# Minibinder mutations against nucleoside 2-deoxyribosyltransferase

The target was nucleoside 2-deoxyribosyltransferase from Candidatus Nanohaloarchaea.

Target sequence: MKIYVGHSTDFNFEQELYQPLMHSRISDKHELILPHRSDFANSKGIIRECDLMLAEVSYPSTGLGIELGWAEEFKKDVICIHREGEKSSSAIQVVTGDVKIYRNEDEMIDVVADAV

Starting binder sequence: MKKELAKELVDYFIKEYEKTGYGSDDAEEIEKVIDKLIKKYSDKFDEDPDYVMEDFIIYGFVYFRRSKNLEEFKEKYIEALAKI

Predicted starting complex, target first:
């Protein structure tokens, strides 16, 4: 599958999200679209063409909110992952019933790999 | 938030969004309207504006797609925001 990875920039996403995903069995089976690893000009067009959106929703972001809105508009499957103990937006549960809580890097990979 | 505030936010957003011709799904155009909402109403929010606006954006897209007409859209949107 082609998976778009949406997230806030208000955390160390390179170390806490990108590196674990890229070095996992998920990247062996799927094409990961990592928006902050490329010269990224058209996230809407990319979301339109993806098979699935994976969203890290632990931190509020209007940009992520818009990306989730586009995924809804295009009727894309959305899987959200959320760090235990962080406050999550109420609207996330309306976009998808597929919200996975994780406590650490290994658990994050396990919950994503089991859902995709 | 109180239902009265939710109604004001929704009415303001629809009015401002109408000016874009209803078809703008450009992030820049959406964020311009969100910035106006924050400037006008953020002192009335009971929590961090970033959480409120993230919910506001998502609920807007969700109920716009899932509603049969404008009246139903506004009702569902306002109801969802009022539960925050």

However plausible, the structures and binding effects described here were computed, not measured.

Trial 1. Flag on F61->R: predicted affinity about equal to that of the starting design, the initial baseline. In binder helix 3, F61 had rested against target G69 and W70. Arginine exchanged that packing for a salt bridge to target E73, which may have made up the difference. The mutation was not kept.

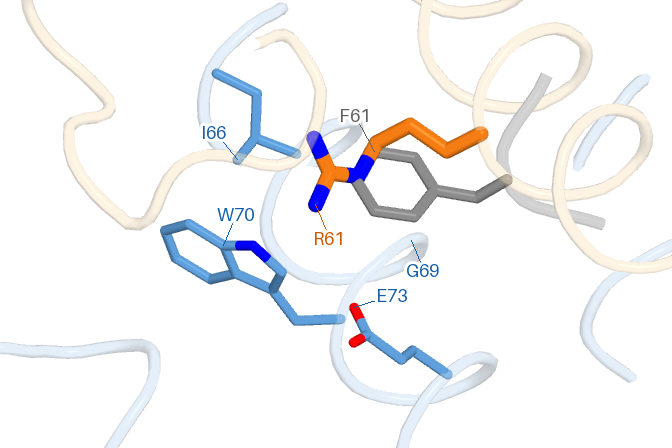
F61->R beside target G69, W70 and E73, with the old side chain gray, the new one orange and target residues blue. The close-ups each come from a single predicted structure, whose polar contacts are dashed; the discussion ignores those that don't recur across predictions.

Trial 2. Once A27->M/F61->D/V62->G was made, the predicted interaction was severely undermined. No reliable complex emerged, and the baseline stood. Binder A27 in helix 2 had touched target I66 and W70, while V62 in helix 3 had met target E72 and V94. Aspartate near target glutamates and glycine within a helix were both plausible liabilities.

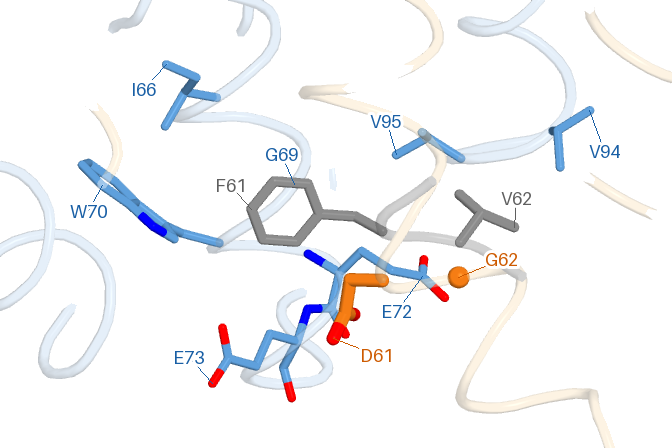
F61->D/V62->G laid onto the baseline pose, near target G69, W70, E72, E73 and V94.

Trial 3. Per the model, D55->Y/Y63->H/R65->G probably impaired recognition greatly, leaving no dependable pose. In binder helix 3, D55 had hydrogen-bonded to target S89, S90 and A91, R65 had lain against target E73 and K75, and Y63 had no stable contact. Tyrosine may have crowded the serines' polar site, or glycine loosened the helix. The set was dropped.

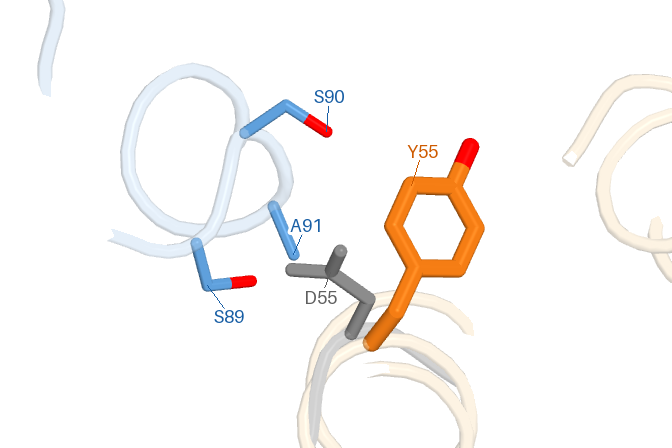
D55->Y beside target S89, S90 and A91.

Trial 4. Flag on A27->L/E31->L/D55->S: a possible no-op for predicted affinity. The helix 2 leucines kept their predecessors' contacts, both with target I66 and L27 also with target W70. Binder S55 retained only the hydrogen bond to target S89, while binder Y59 gained one to target S90, perhaps compensating. The baseline was unchanged.

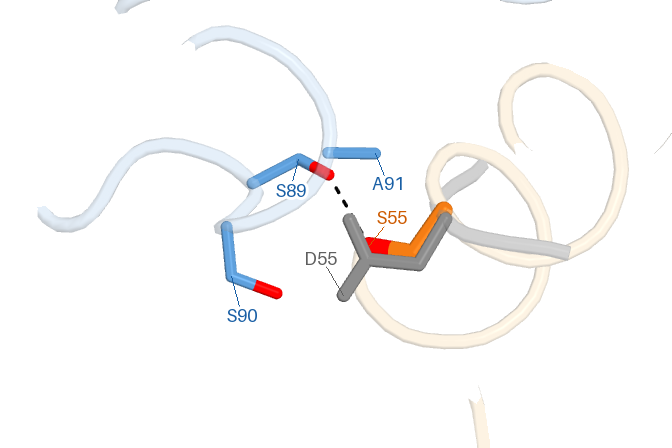
D55->S with target S89, S90 and A91.

Trial 5. With I58->A/Y59->F in place, the modelled interaction was sharply weakened, and the binder could not be placed reliably. In helix 3, I58 had covered target G65, L68 and A91, and Y59 had met target A91 and V94. Alanine probably left that nonpolar patch underfilled, although removing the tyrosine hydroxyl may also have mattered. Neither mutation was kept.

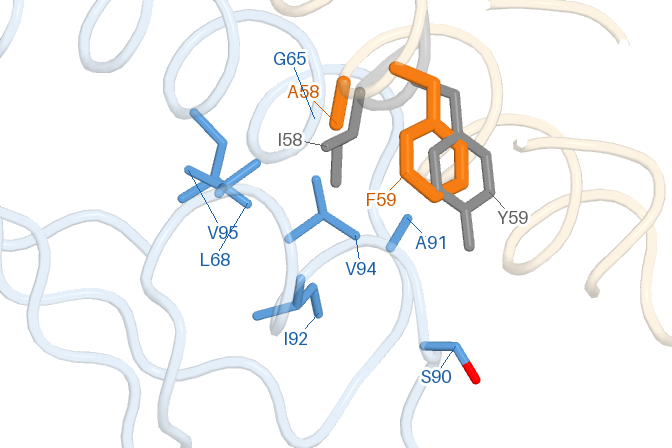
I58->A/Y59->F near target G65, L68, A91 and V94.

Trial 6. Per the model, D55->N probably enhanced recognition of the target. This helix 3 residue kept its hydrogen bonds to target S89 and the backbone of S90 and A91, and added one to the S90 side chain. Binder E54 also gained a bond to target S89. A neutral amide both donates and accepts hydrogen bonds and costs less to bury than a carboxylate, which may explain the gain. This became the baseline.

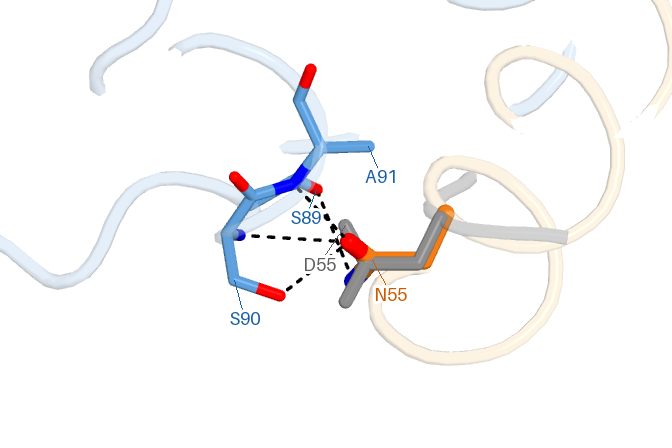
D55->N beside target S89, S90 and A91.

Trial 7. Flag on I58->Y: a large predicted affinity loss, with no trustworthy pose. Isoleucine had fitted against target G65, L68 and A91, where the bulky, polar-tipped ring probably lacked room. The baseline kept I58.

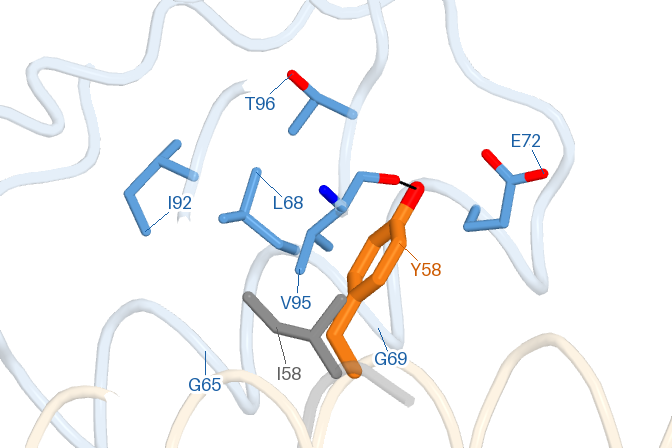
I58->Y among target G65, L68, G69, I92 and V95.

Trial 8. Once E47->K/L70->E was made, the predicted interaction was strengthened. Binder loop residue 47 lost its salt bridge to target K87, and position 70 in helix 4 had no lasting target contact before or after. Elsewhere, binder D25 gained a salt bridge to target R48 and binder D50 a hydrogen bond to the backbone of target T62, while bonds to target K44 and W70 disappeared. These contacts did not clearly explain the gain. Both mutations joined the baseline.

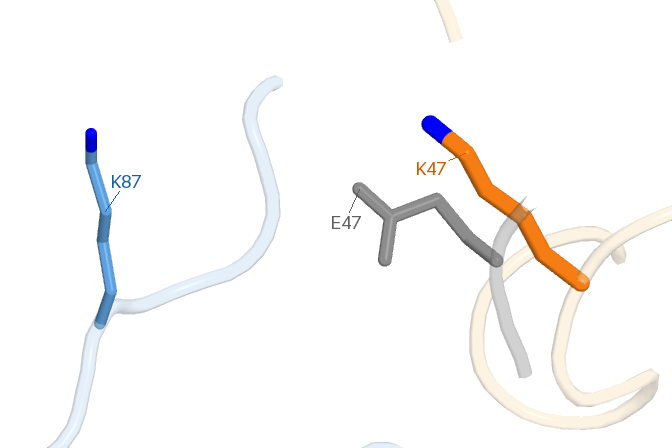
E47->K and target K87.

Trial 9. Per the model, E54->S/V62->F/R65->K probably impaired recognition severely, and no credible pose remained. In helix 3, E54 had hydrogen-bonded to target S61 and S89, V62 had touched target E72 and V94, and R65 had formed a salt bridge with target E72. Serine may have been too short or phenylalanine too large, but the effects could not be separated. The baseline stood.

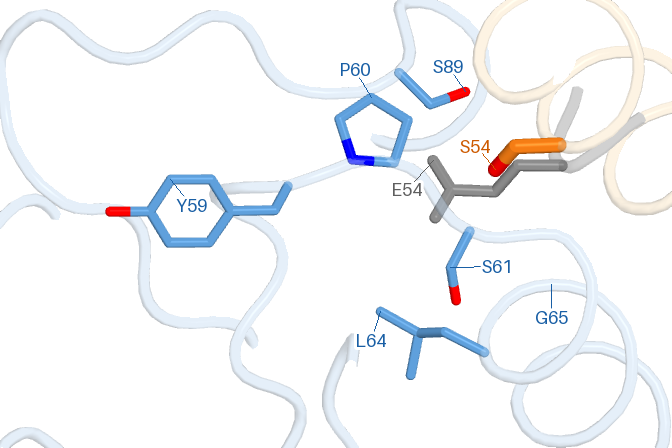
E54->S near target P60, S61, G65 and S89.

Trial 10. Flag on I38->L/Y59->N/R65->K: a steep fall in predicted affinity. Binder N59 only grazed target A91, losing tyrosine's hydrogen bond there and its packing against target V94. Binder K65 lay against target E73 without arginine's salt bridge to E72. Those helix 3 losses probably mattered more than position 38 in helix 2 giving up a marginal contact with target T62. The set was discarded.

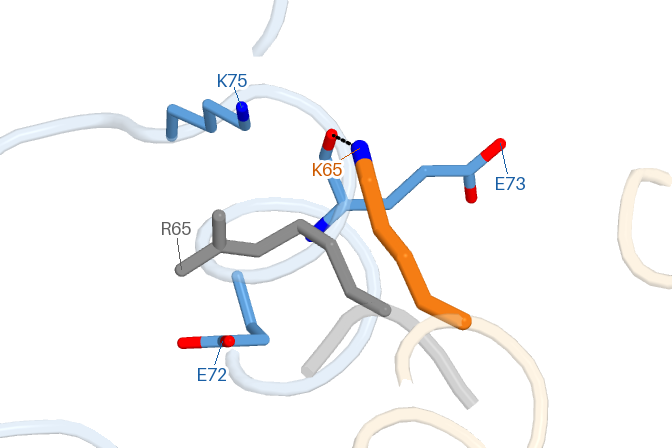
R65->K beside target E72, E73 and K75.

Trial 11. Once F61->L was made, the computed interaction was greatly undermined. The ring had spanned target G69, W70, E72 and E73, whereas leucine reached only G69. Hydrophobicity alone seemed insufficient: leucine supplied neither the ring's breadth nor the salt bridge arginine had made in trial 1. F61 stayed.

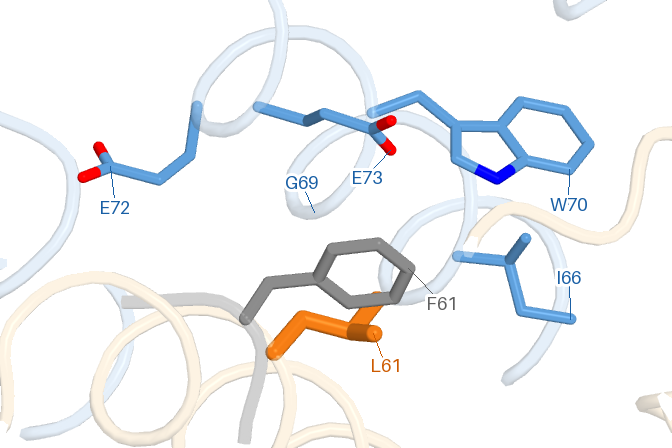
F61->L against target G69, W70, E72 and E73.

Trial 12. Per the model, I30->L/Y51->M/E54->Y probably impaired recognition. Position 30 in helix 2 shifted from target W70 to I66. In helix 3, M51 added packing with target K87, and Y54 with target L64 and G65. However, glutamate's hydrogen bonds to target S61 and S89 vanished, as did those from binder D50 to target T62. The extra packing apparently could not replace them, and the baseline held.

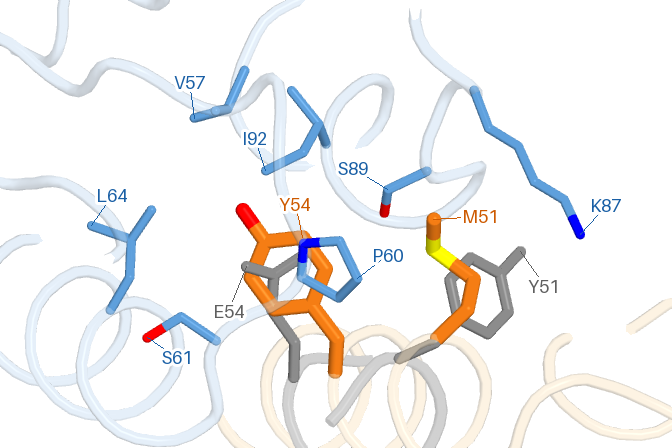
Y51->M/E54->Y near target P60, S61, L64, K87 and S89.

Trial 13. Flag on I57->F/I58->V/I84->D: a predicted affinity gain. In helix 3, F57 still lay on target G65 and I66, and the smaller V58 still covered target G65, L68 and A91. At the binder's C terminus, D84 hydrogen-bonded to target S90, where isoleucine had made no regular contact, and binder Y51 gained a bond to that serine's backbone. Better fit or the added polar contacts could have been responsible. All three mutations entered the baseline.

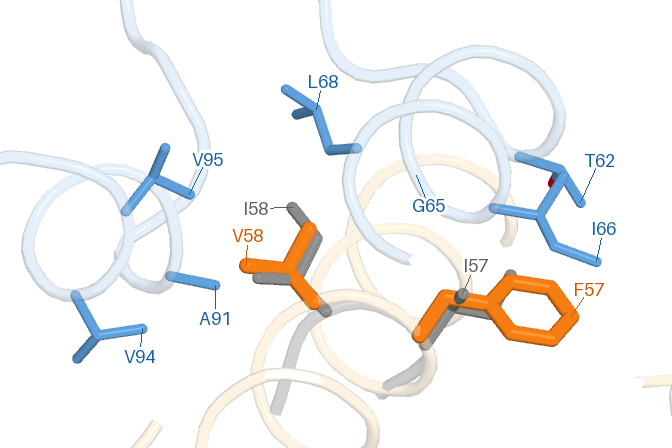
I57->F/I58->V against target G65, I66, L68 and A91.

Trial 14. After Y22->H/D50->Y/F61->L, the predicted interaction was far weaker, with no convincing pose. Binder loop residue Y22 had bonded through its backbone to target K44, and D50 in helix 3 had hydrogen-bonded to target T62. F61->L had already been costly alone, so the other mutations could not be judged. None was kept.

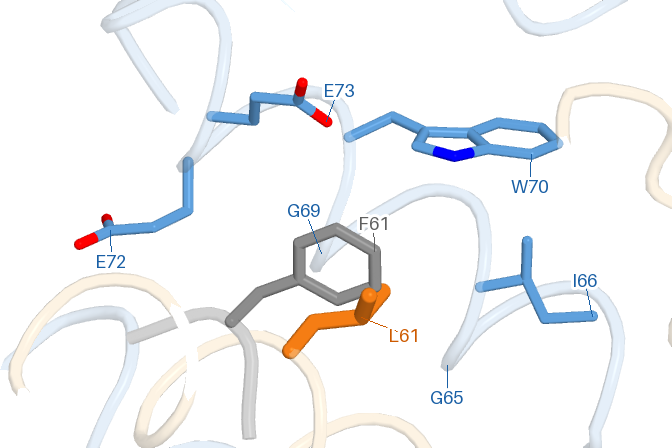
F61->L near target I66, G69, W70 and E73.

Trial 15. Per the model, M53->L/Y63->H probably impaired recognition greatly. In helix 3, L53 touched target T62 as methionine had, and H63 lost only a glancing contact with target V94. Binder N55 and Y59 lost hydrogen bonds to target S90, suggesting an indirect effect, but contacts at the mutated sites did not explain so large a drop. The baseline remained.

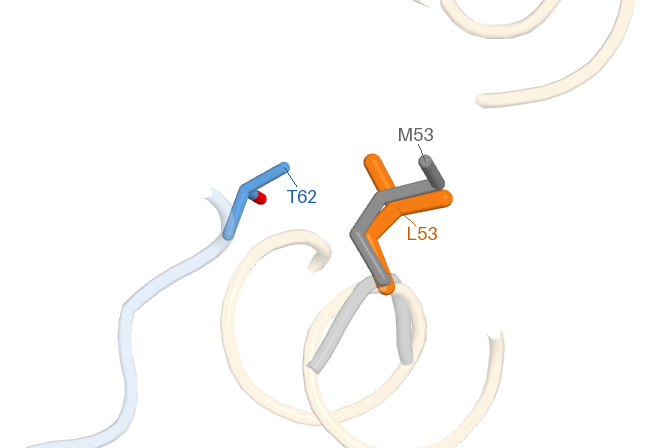
M53->L and target T62.

Trial 16. Flag on I30->L/Y51->V/F61->Y: a large loss of predicted affinity. Binder L30 again moved from target W70 to I66. Binder V51 kept target P60 but lost S89 and S90, and binder Y61 gained a hydrogen bond to target W70 but lost E73. Bonds from binder D50 to target T62 and binder N55 to target S90 also disappeared, so the damage may have been distributed. The set was not kept.

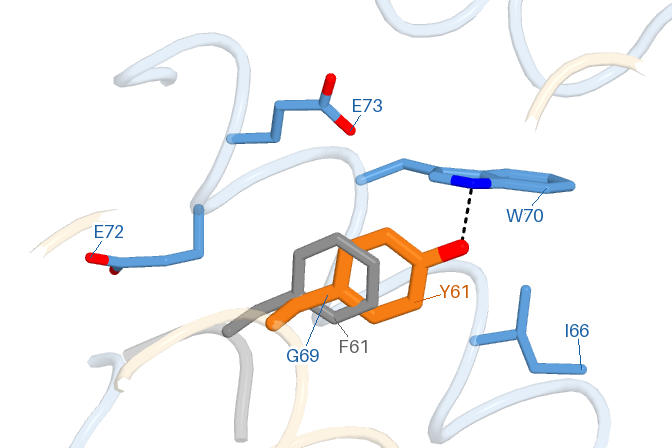
F61->Y beside target G69, W70 and E73.

The best design came from trial 13 and carried E47->K/D55->N/I57->F/I58->V/L70->E/I84->D. It was predicted to bind far better than the start, with a confidently modelled interface.

Final binder sequence: MKKELAKELVDYFIKEYEKTGYGSDDAEEIEKVIDKLIKKYSDKFDKDPDYVMENFFVYGFVYFRRSKNEEEFKEKYIEALAKD

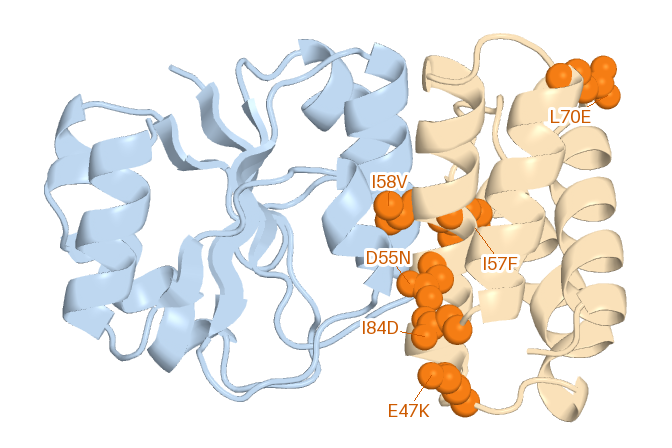
The final complex, with the target pale blue, the binder pale orange and side chains that differ from the start as orange spheres.

The predictions favored an interface carried by binder helix 3. Its nonpolar center had a compact branched residue at 58 against target G65, L68 and A91, with phenylalanine at 57 on target I66 and at 61 across target G69 and W70. Binder Y59 and V62 covered target V94. Around this center, the predictions preferred a neutral amide at 55 for target S89 and S90. The best design also had hydrogen bonds from binder D50, Y51, E54 and D84, and salt bridges from binder R65 and R66 to target E72 and from binder D25 to target K44 and R48, though none of these residues was tested alone.

The clearest things to avoid were tyrosine at binder position 58 and leucine at 61. Alanine at 58, replacements for Y51, E54, Y59, V62 or R65, and the mild-looking M53->L/Y63->H were also disfavored, but only on evidence from combined mutations.